Scientist: The target is hydroxyisourate hydrolase from an unclassified Acidisoma, possibly just one domain of it: MSADATKGRLSLHVLDTARGRAGDGLAFTLARIDAAGDRVMLGHWMTDEGGRWLLDQTVIPLEAATYEVVFEADAYQRRLGQDSFYDRIAIRFRVTEPSGHYHIPLILSPYGYSTYRGG

The starting design is a 72-residue minibinder: MILNVVVEPRPGPNGTTELVAEIYFRDVDGDVDVATQHGVAPDEDDFDLFELMILVTVRHIRRELRRERRRR

Predicted complex (target, then binder):
């Protein structure tokens, strides 16, 4: 945690409901949506063994913008021997206060998913 | 506090029908927020799996709200 209490936070956490465990090794991309509506790709990562990921703001500062995370759900499920109804799962969300805490859970199953903003 | 759950069918990918649930809850500041759940329920037998996942989502929300309250 930064000593800088005004810095925000963007984190992901994936729960694999079919297996009752963290969704570790789930690949995703993150983009910022610019004023023209185009995706500015910021990078790609995988969730860690706890199903988690935290944006490293020393590399990519969190800004007031619309963001889109795209999870590679089919690749994840196929690696674990399961067909997936969703090939990819895209979640768009707004950051209006870059100093705020944005925690985006993905509760994942082969036939469905849910999400909301946590903090 | 979970306030309401609304489930509606919507067009899904490749001509399928998707169920979308909106799960309304009160956050730690007392504001209404919403969680969304998407899934496939092509017939009545599959609707039970979608309903079970709503329970999972609700429990996750309640756990996160408890964690957020402790931070305050």
């Amino acid at each position: 945690m930064s000593a800088d209490a005004t810095k925000g936070r963007l984190s992901l956490h994936v729960l694999d409901t079919a297996r009752g465990r963290a969704g570790d090794g789930l690949a995703f991309t993150l983009a910022r949506i610019d004023a023209a509506g185009d995706r500015v790709m910021l990078g790609h990562w995988m969730t860690d063994e706890g199903g988690r990921w935290l944006l490293d703001q020393t590399v990519i500062p969190l800004e007031a913008a619309t963001y889109e995370v795209v999870f590679e759900a089919d690749a994840y499920q196929r690696r674990l021997g399961q067909d997936s109804f969703y090939d990819r799962i895209a979640i768009r969300f707004r950051v209006t206060e870059p100093s705020g805490h944005y925690h985006i859970p993905l509760i994942l199953s082969p036939y469905g998913y849910s999400t909301y903003r946590g903090g | 506090m979970i306030l309401n759950v609304v489930v509606e069918p919507r067009p899904g990918p490749n001509g399928t029908t998707e169920l979308v649930a909106e799960i309304y809850f009160r956050d730690v500041d007392g504001d209404v927020d919403v969680a969304t759940q998407h899934g496939v329920a092509p017939d009545e037998d599959d609707f039970d799996l979608f309903e079970l996942m709503i329970l999972v989502t609700v429990r996750h929300i309640r756990r996160e709200l408890r964690r957020e309250r402790r931070r305050r």

How does it sit?

Colleague: Every structure and outcome here is a model's prediction, plausible but untested by experiment. The binder's third strand pairs with the target's Tyr113 and Thr115 through backbone hydrogen bonds, and the following loop bonds to target Tyr111. Its helix lies across target Ile107, Ser114 and Tyr116, while its first two strands reach target Phe85 and Tyr86.

Scientist: Binder His38 pairs backbones with target Tyr113 and rests against it. Should isoleucine in place of His38 go into affinity maturation?

Colleague: No; it is predicted to undermine binding badly, and no reliable pose emerges. Isoleucine suits strands, so the likely trouble is losing a flat, polar ring beside the tyrosine.

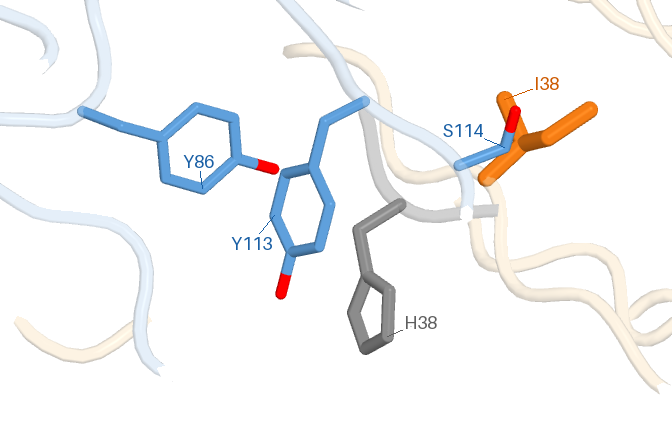
Isoleucine in place of His38, overlaid on the earlier pose near target Tyr113, with the old side chain gray, the new one orange and target residues blue. Throughout, dashed lines are the polar contacts of just the one model drawn; the discussion ignores those that don't recur across predictions.

Scientist: In the binder's helix, Ile61 contacts target Tyr116, and Glu64 grazes target His103 and Tyr116. What happens to affinity with glutamate in place of Ile61 and arginine in place of Glu64?

Colleague: Predicted affinity falls sharply, with no dependable pose. Putting a charge where a hydrophobic group meets the ring may be costly, but so may the charge reversal at 64.

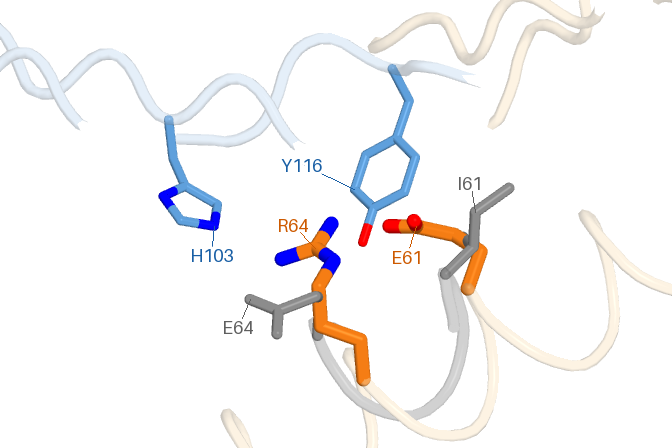
The replacements at 61 and 64, with target His103 and Tyr116.

Scientist: Binder Met53, also helical, lies against target Ile107. What consequence does serine in its place have?

Colleague: Modelled binding becomes weaker, and the placement is uncertain. Small, polar serine probably leaves that hydrophobic patch uncovered.

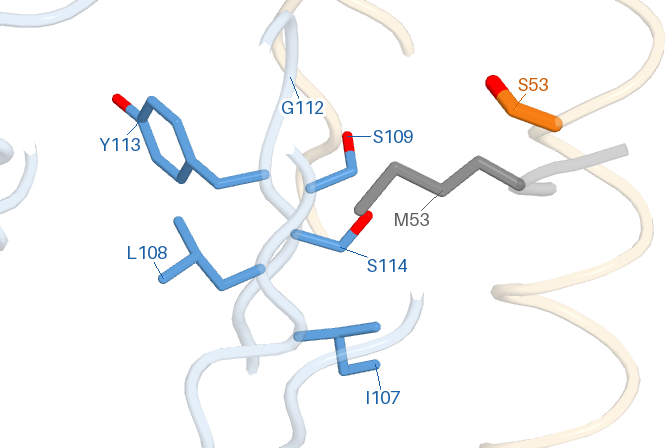
Serine in place of Met53, near target Ile107 and Tyr113.

Scientist: Binder Val56 only brushes target Thr17 and Ile107. Should isoleucine in its place go forward?

Colleague: Yes; it seems to boost predicted binding, and this variant becomes the running best. Ile56 settles against target Thr17, its extra carbon apparently closing a small gap.

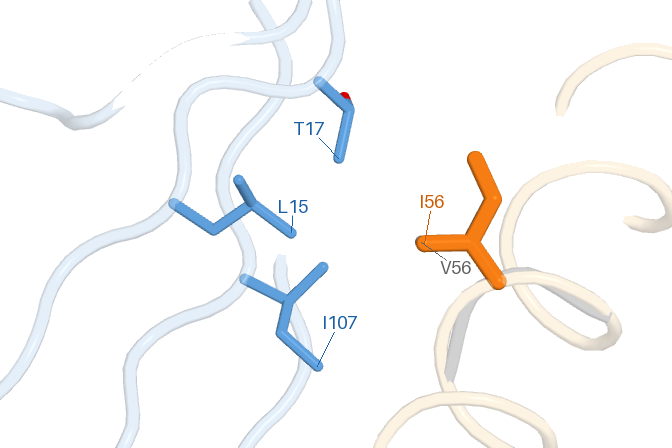
Isoleucine in place of Val56, with target Leu15, Thr17 and Ile107.

Scientist: Binder Leu49 touches target Tyr111, while His60 contacts target Pro105, Ile107 and Tyr116, hydrogen-bonding to the last. How does affinity respond to valine in place of Leu49 and phenylalanine in place of His60?

Colleague: Computed affinity falls, and the pose is unreliable. Phenylalanine may be too bulky or nonpolar there, though valine could share the blame.

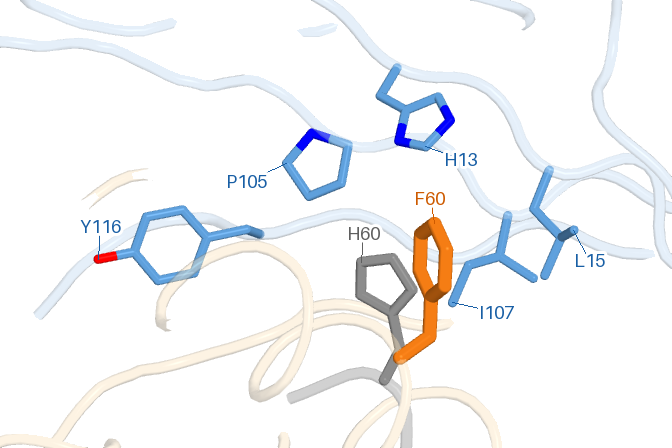
Phenylalanine in place of His60, near target Pro105, Ile107 and Tyr116.

Scientist: Binder Asp46, early in the helix, has no lasting target contact, whereas Leu49 has Tyr111. What does glutamine in place of each do to binding?

Colleague: It is predicted to become stronger, so both replacements join the running best. Gln46 now meets target Tyr111 and Gln49 lets go. A longer, neutral side chain at 46 may suit the ring, but the two effects can't be separated.

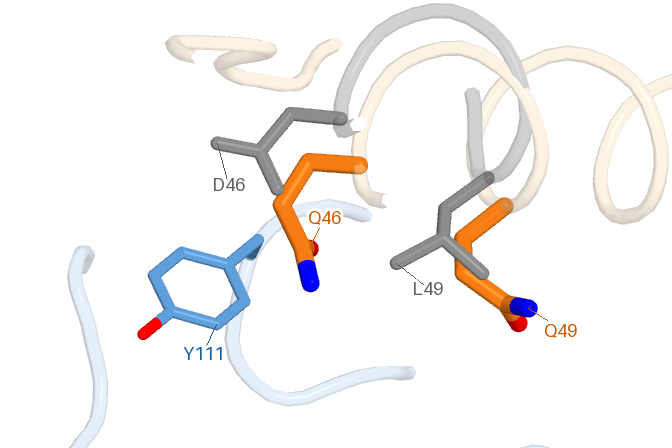
Glutamines in place of Asp46 and Leu49, with target Tyr111.

Scientist: On the binder's pairing strand, Gln37 touches target Ser114, and Gly39's backbone bonds to target Tyr86. Are tyrosine in place of Gln37 and phenylalanine in place of Gly39 worth keeping?

Colleague: No; expected binding suffers greatly, and no convincing pose is found. The rings probably crowd the closely paired strands, particularly where glycine has no side chain.

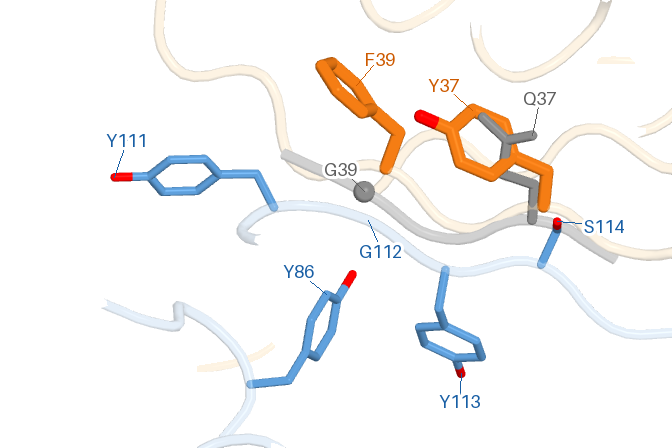
The replacements at 37 and 39, near target Tyr86, Tyr113 and Ser114.

Scientist: Binder Ile61 rests on target Tyr116, and Glu68, late in the helix, touches target Gly119 and bonds to its backbone. What happens to affinity with valine in place of Ile61 and glutamine in place of Glu68?

Colleague: Predicted affinity rises, making this the running best. Val61 keeps its contact, while Gln68 merely skims the target's terminal glycines. Binder His60 gains a backbone hydrogen bond with target Tyr116 and Glu64 closes onto target Tyr116 and Gly118, although Gln46 loosens from target Tyr111. Perhaps the smaller valine lets the helix settle.

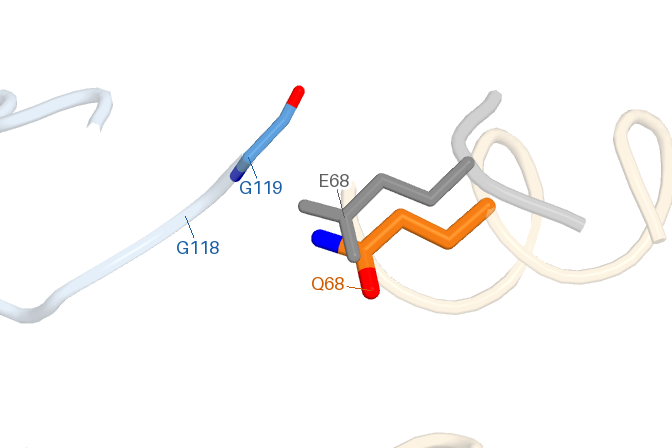
Glutamine in place of Glu68, with target Gly118 and Gly119.

Scientist: Binder Ala35, on the strand, touches target Tyr116. Thr57, on the helix, contacts target Ile107 and hydrogen-bonds to target Ser114. What follows from serine in place of Ala35 and leucine in place of Thr57?

Colleague: Modelled binding becomes much weaker, without a trustworthy pose. Leucine trades a bonding hydroxyl for bulk, and serine adds polarity beside a ring; either could be responsible.

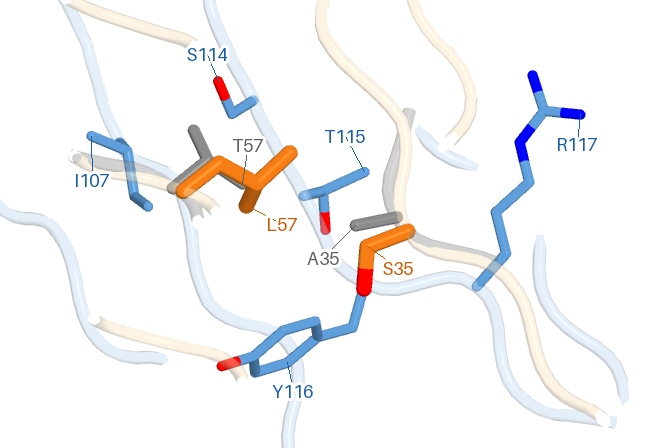
The replacements at 35 and 57, near target Ile107, Ser114 and Tyr116.

Scientist: Binder Thr36 pairs backbones with target Thr115. Should glutamate in its place be taken forward?

Colleague: No; it seems to undermine predicted binding severely. The pairing survives and even extends, from binder Val34 to target Arg117. However, binder His60 loses its hydrogen bonds with target Tyr116, and Glu64 leaves target Gly118. Threonine's branched, strand-favoring shape may help align the interface, though the contacts hardly explain so large a drop.

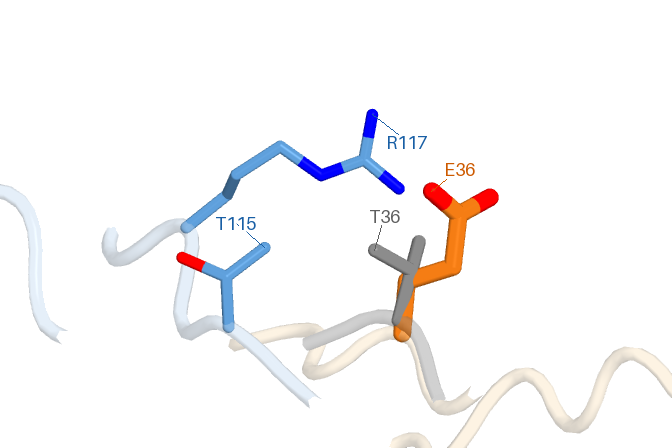
Glutamate in place of Thr36, with target Thr115 and Arg117.

Scientist: Binder Val34 grazes target Thr115 and Tyr116, Gln37 touches target Ser114, and Thr57 meets target Ile107 and Ser114. Where does affinity go with threonine in place of Val34, glutamate in place of Gln37 and isoleucine in place of Thr57?

Colleague: Computed affinity falls steeply, and the pose is again uncertain. Losing the hydroxyl at 57 is a recurring suspect, but a charge at 37 or polarity at 34 may also hurt.

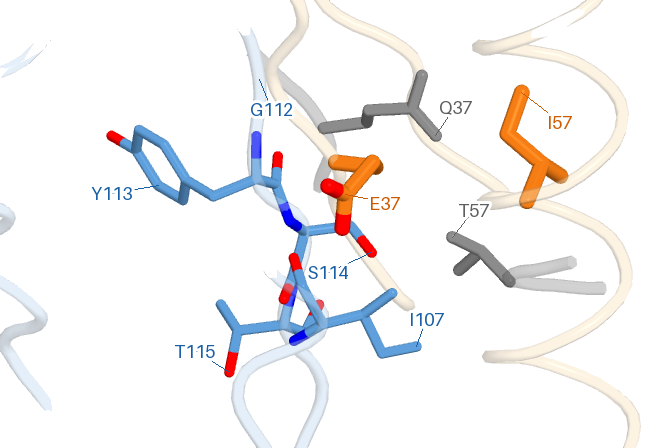
The replacements at 37 and 57, overlaid on the earlier pose near target Ile107 and Ser114.

Scientist: Binder Gln37 still touches target Ser114. Glu64 lies against target Tyr116 and Gly118 and bonds to the Gly119 backbone. What is the consequence of valine in place of Gln37 and aspartate in place of Glu64?

Colleague: Binding is predicted to weaken. Val37 keeps the contact, but the shorter Asp64 scarcely reaches its partners. Binder Glu18 and His38 gain contacts, while Met53 loses target Leu108, Ser109 and Gly112, suggesting that the helix shifts.

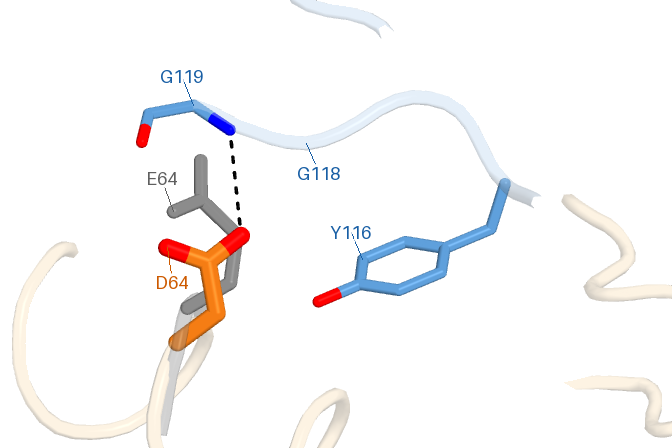
Aspartate in place of Glu64, with target Tyr116, Gly118 and Gly119.

Scientist: Binder Gln46 now just brushes target Tyr111, and Glu64 holds the target's tail as before. Does aspartate in place of each belong in affinity maturation?

Colleague: No; the pair seems to lower predicted binding. Asp46 makes no lasting contact. Asp64 touches and hydrogen-bonds to target Tyr116, but binder His60 loses a bond to that residue, so they may compete.

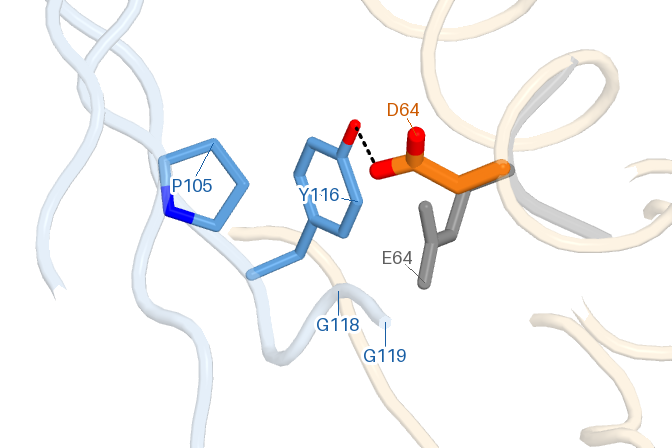
Aspartate in place of Glu64, near target Pro105, Tyr116 and Gly118.

Scientist: Binder Met53 spans target Ile107 to Ser109, Gly112 and Tyr113. His60 contacts target Ile107 and bonds to Tyr116, and Glu64 lies along the tail. What happens to affinity with leucine in place of Met53, glutamate in place of His60 and aspartate in place of Glu64?

Colleague: Predicted affinity rises, and all three enter the running best. Leu53 covers target Ile107, Gly112 and Tyr113. Glu60 touches target Leu15 and Ile107 and retains the backbone bond with Tyr116, which Asp64 also contacts. Binder Gln46 regains target Tyr111. Aspartate at 64 appears to depend on its neighbors, and no single replacement can claim the gain.

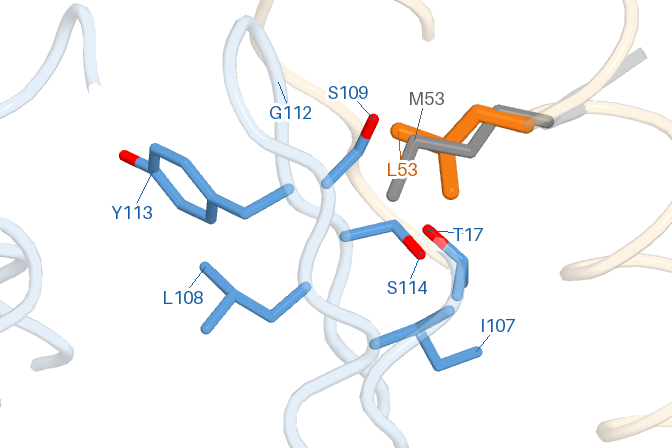
Leucine in place of Met53, near target Ile107, Gly112 and Tyr113.

Scientist: Binder Gln46 sits on target Tyr111, and Ile56 on target Thr17. How is binding affected by valine in place of Gln46 and methionine in place of Ile56?

Colleague: It is expected to become far weaker, with no settled pose. Valine may fall short of the tyrosine, or flexible methionine may fit less snugly than isoleucine.

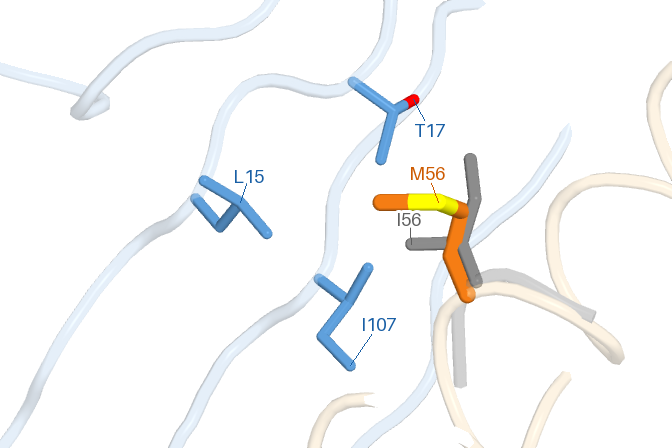
Methionine in place of Ile56, with target Leu15, Thr17 and Ile107.

Scientist: Binder Glu44 and Arg69, near opposite ends of the helix, lack steady target contacts. Should arginine in place of Glu44 and alanine in place of Arg69 go forward?

Colleague: Yes; they seem to boost modelled binding and join the running best. Neither engages the target, although binder Phe25 regains its contact with target Tyr116. The contacts explain little; helix stability or charge balance might contribute.

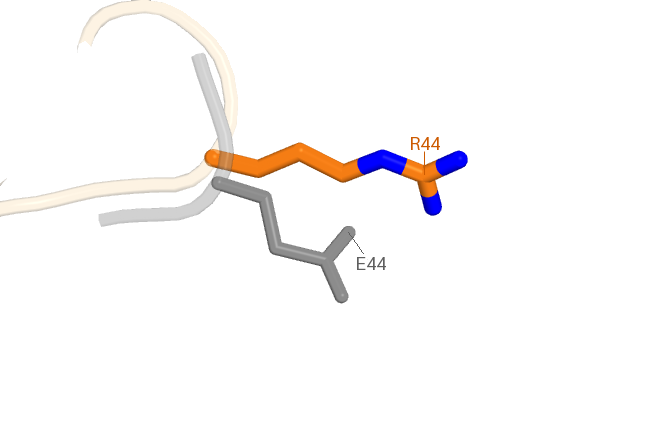
Arginine in place of Glu44, with no target residue close enough to draw.

Scientist: Binder Gln37 touches target Ser114, while the helix's Leu52 and Arg70 have no steady target partner. What happens to affinity with valine in place of Gln37 and alanine in place of both others?

Colleague: Predicted affinity falls. Val37 still meets target Ser114 and the alanines stay clear, so no cause is evident. Both variants with Val37 lose ground, hinting that glutamine suits this position, but neither isolates it.

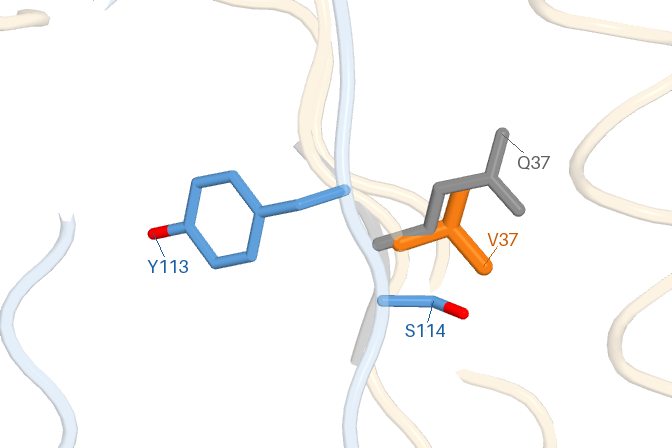
Valine in place of Gln37, with target Tyr113 and Ser114.

Scientist: Which design is best overall?

Colleague: The one that adds Arg44 and Ala69. It has a confidently modelled interface and is predicted to bind far better than the start: MILNVVVEPRPGPNGTTELVAEIYFRDVDGDVDVATQHGVAPDRDQFDQFELLILITVREVRRDLRRQARRR

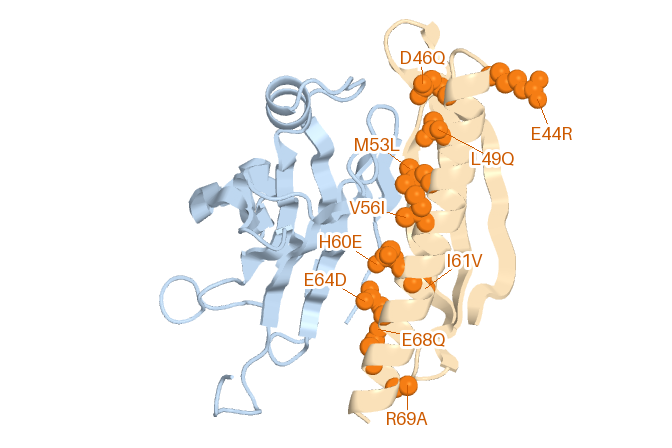
The final complex, with the target pale blue, the binder pale orange and side chains that differ from the start as orange spheres.

Scientist: What does this target want from a binder?

Colleague: The predictions favor a strand and loop paired with target Tyr111, Tyr113 and Thr115, keeping binder Thr36 and His38. Ala35, Gln37 and Gly39 are also best left alone, though that evidence comes from combined replacements.

On the helix, they favor a sizeable hydrophobic residue at 53 over target Ile107, isoleucine at 56 against target Thr17, and threonine at 57 bonding to target Ser114. Glutamine at 46 appears to suit target Tyr111. Around target Tyr116, they favor a compact hydrophobic residue at 61 and polar residues at 60 and 64 chosen together, as with Glu60 and Asp64 alongside Leu53.

They argue against serine at 53, glutamate at 36 and isoleucine at 38 and, more tentatively, against bulky rings at 37 and 39, charge at 61 and losing the hydroxyl at 57.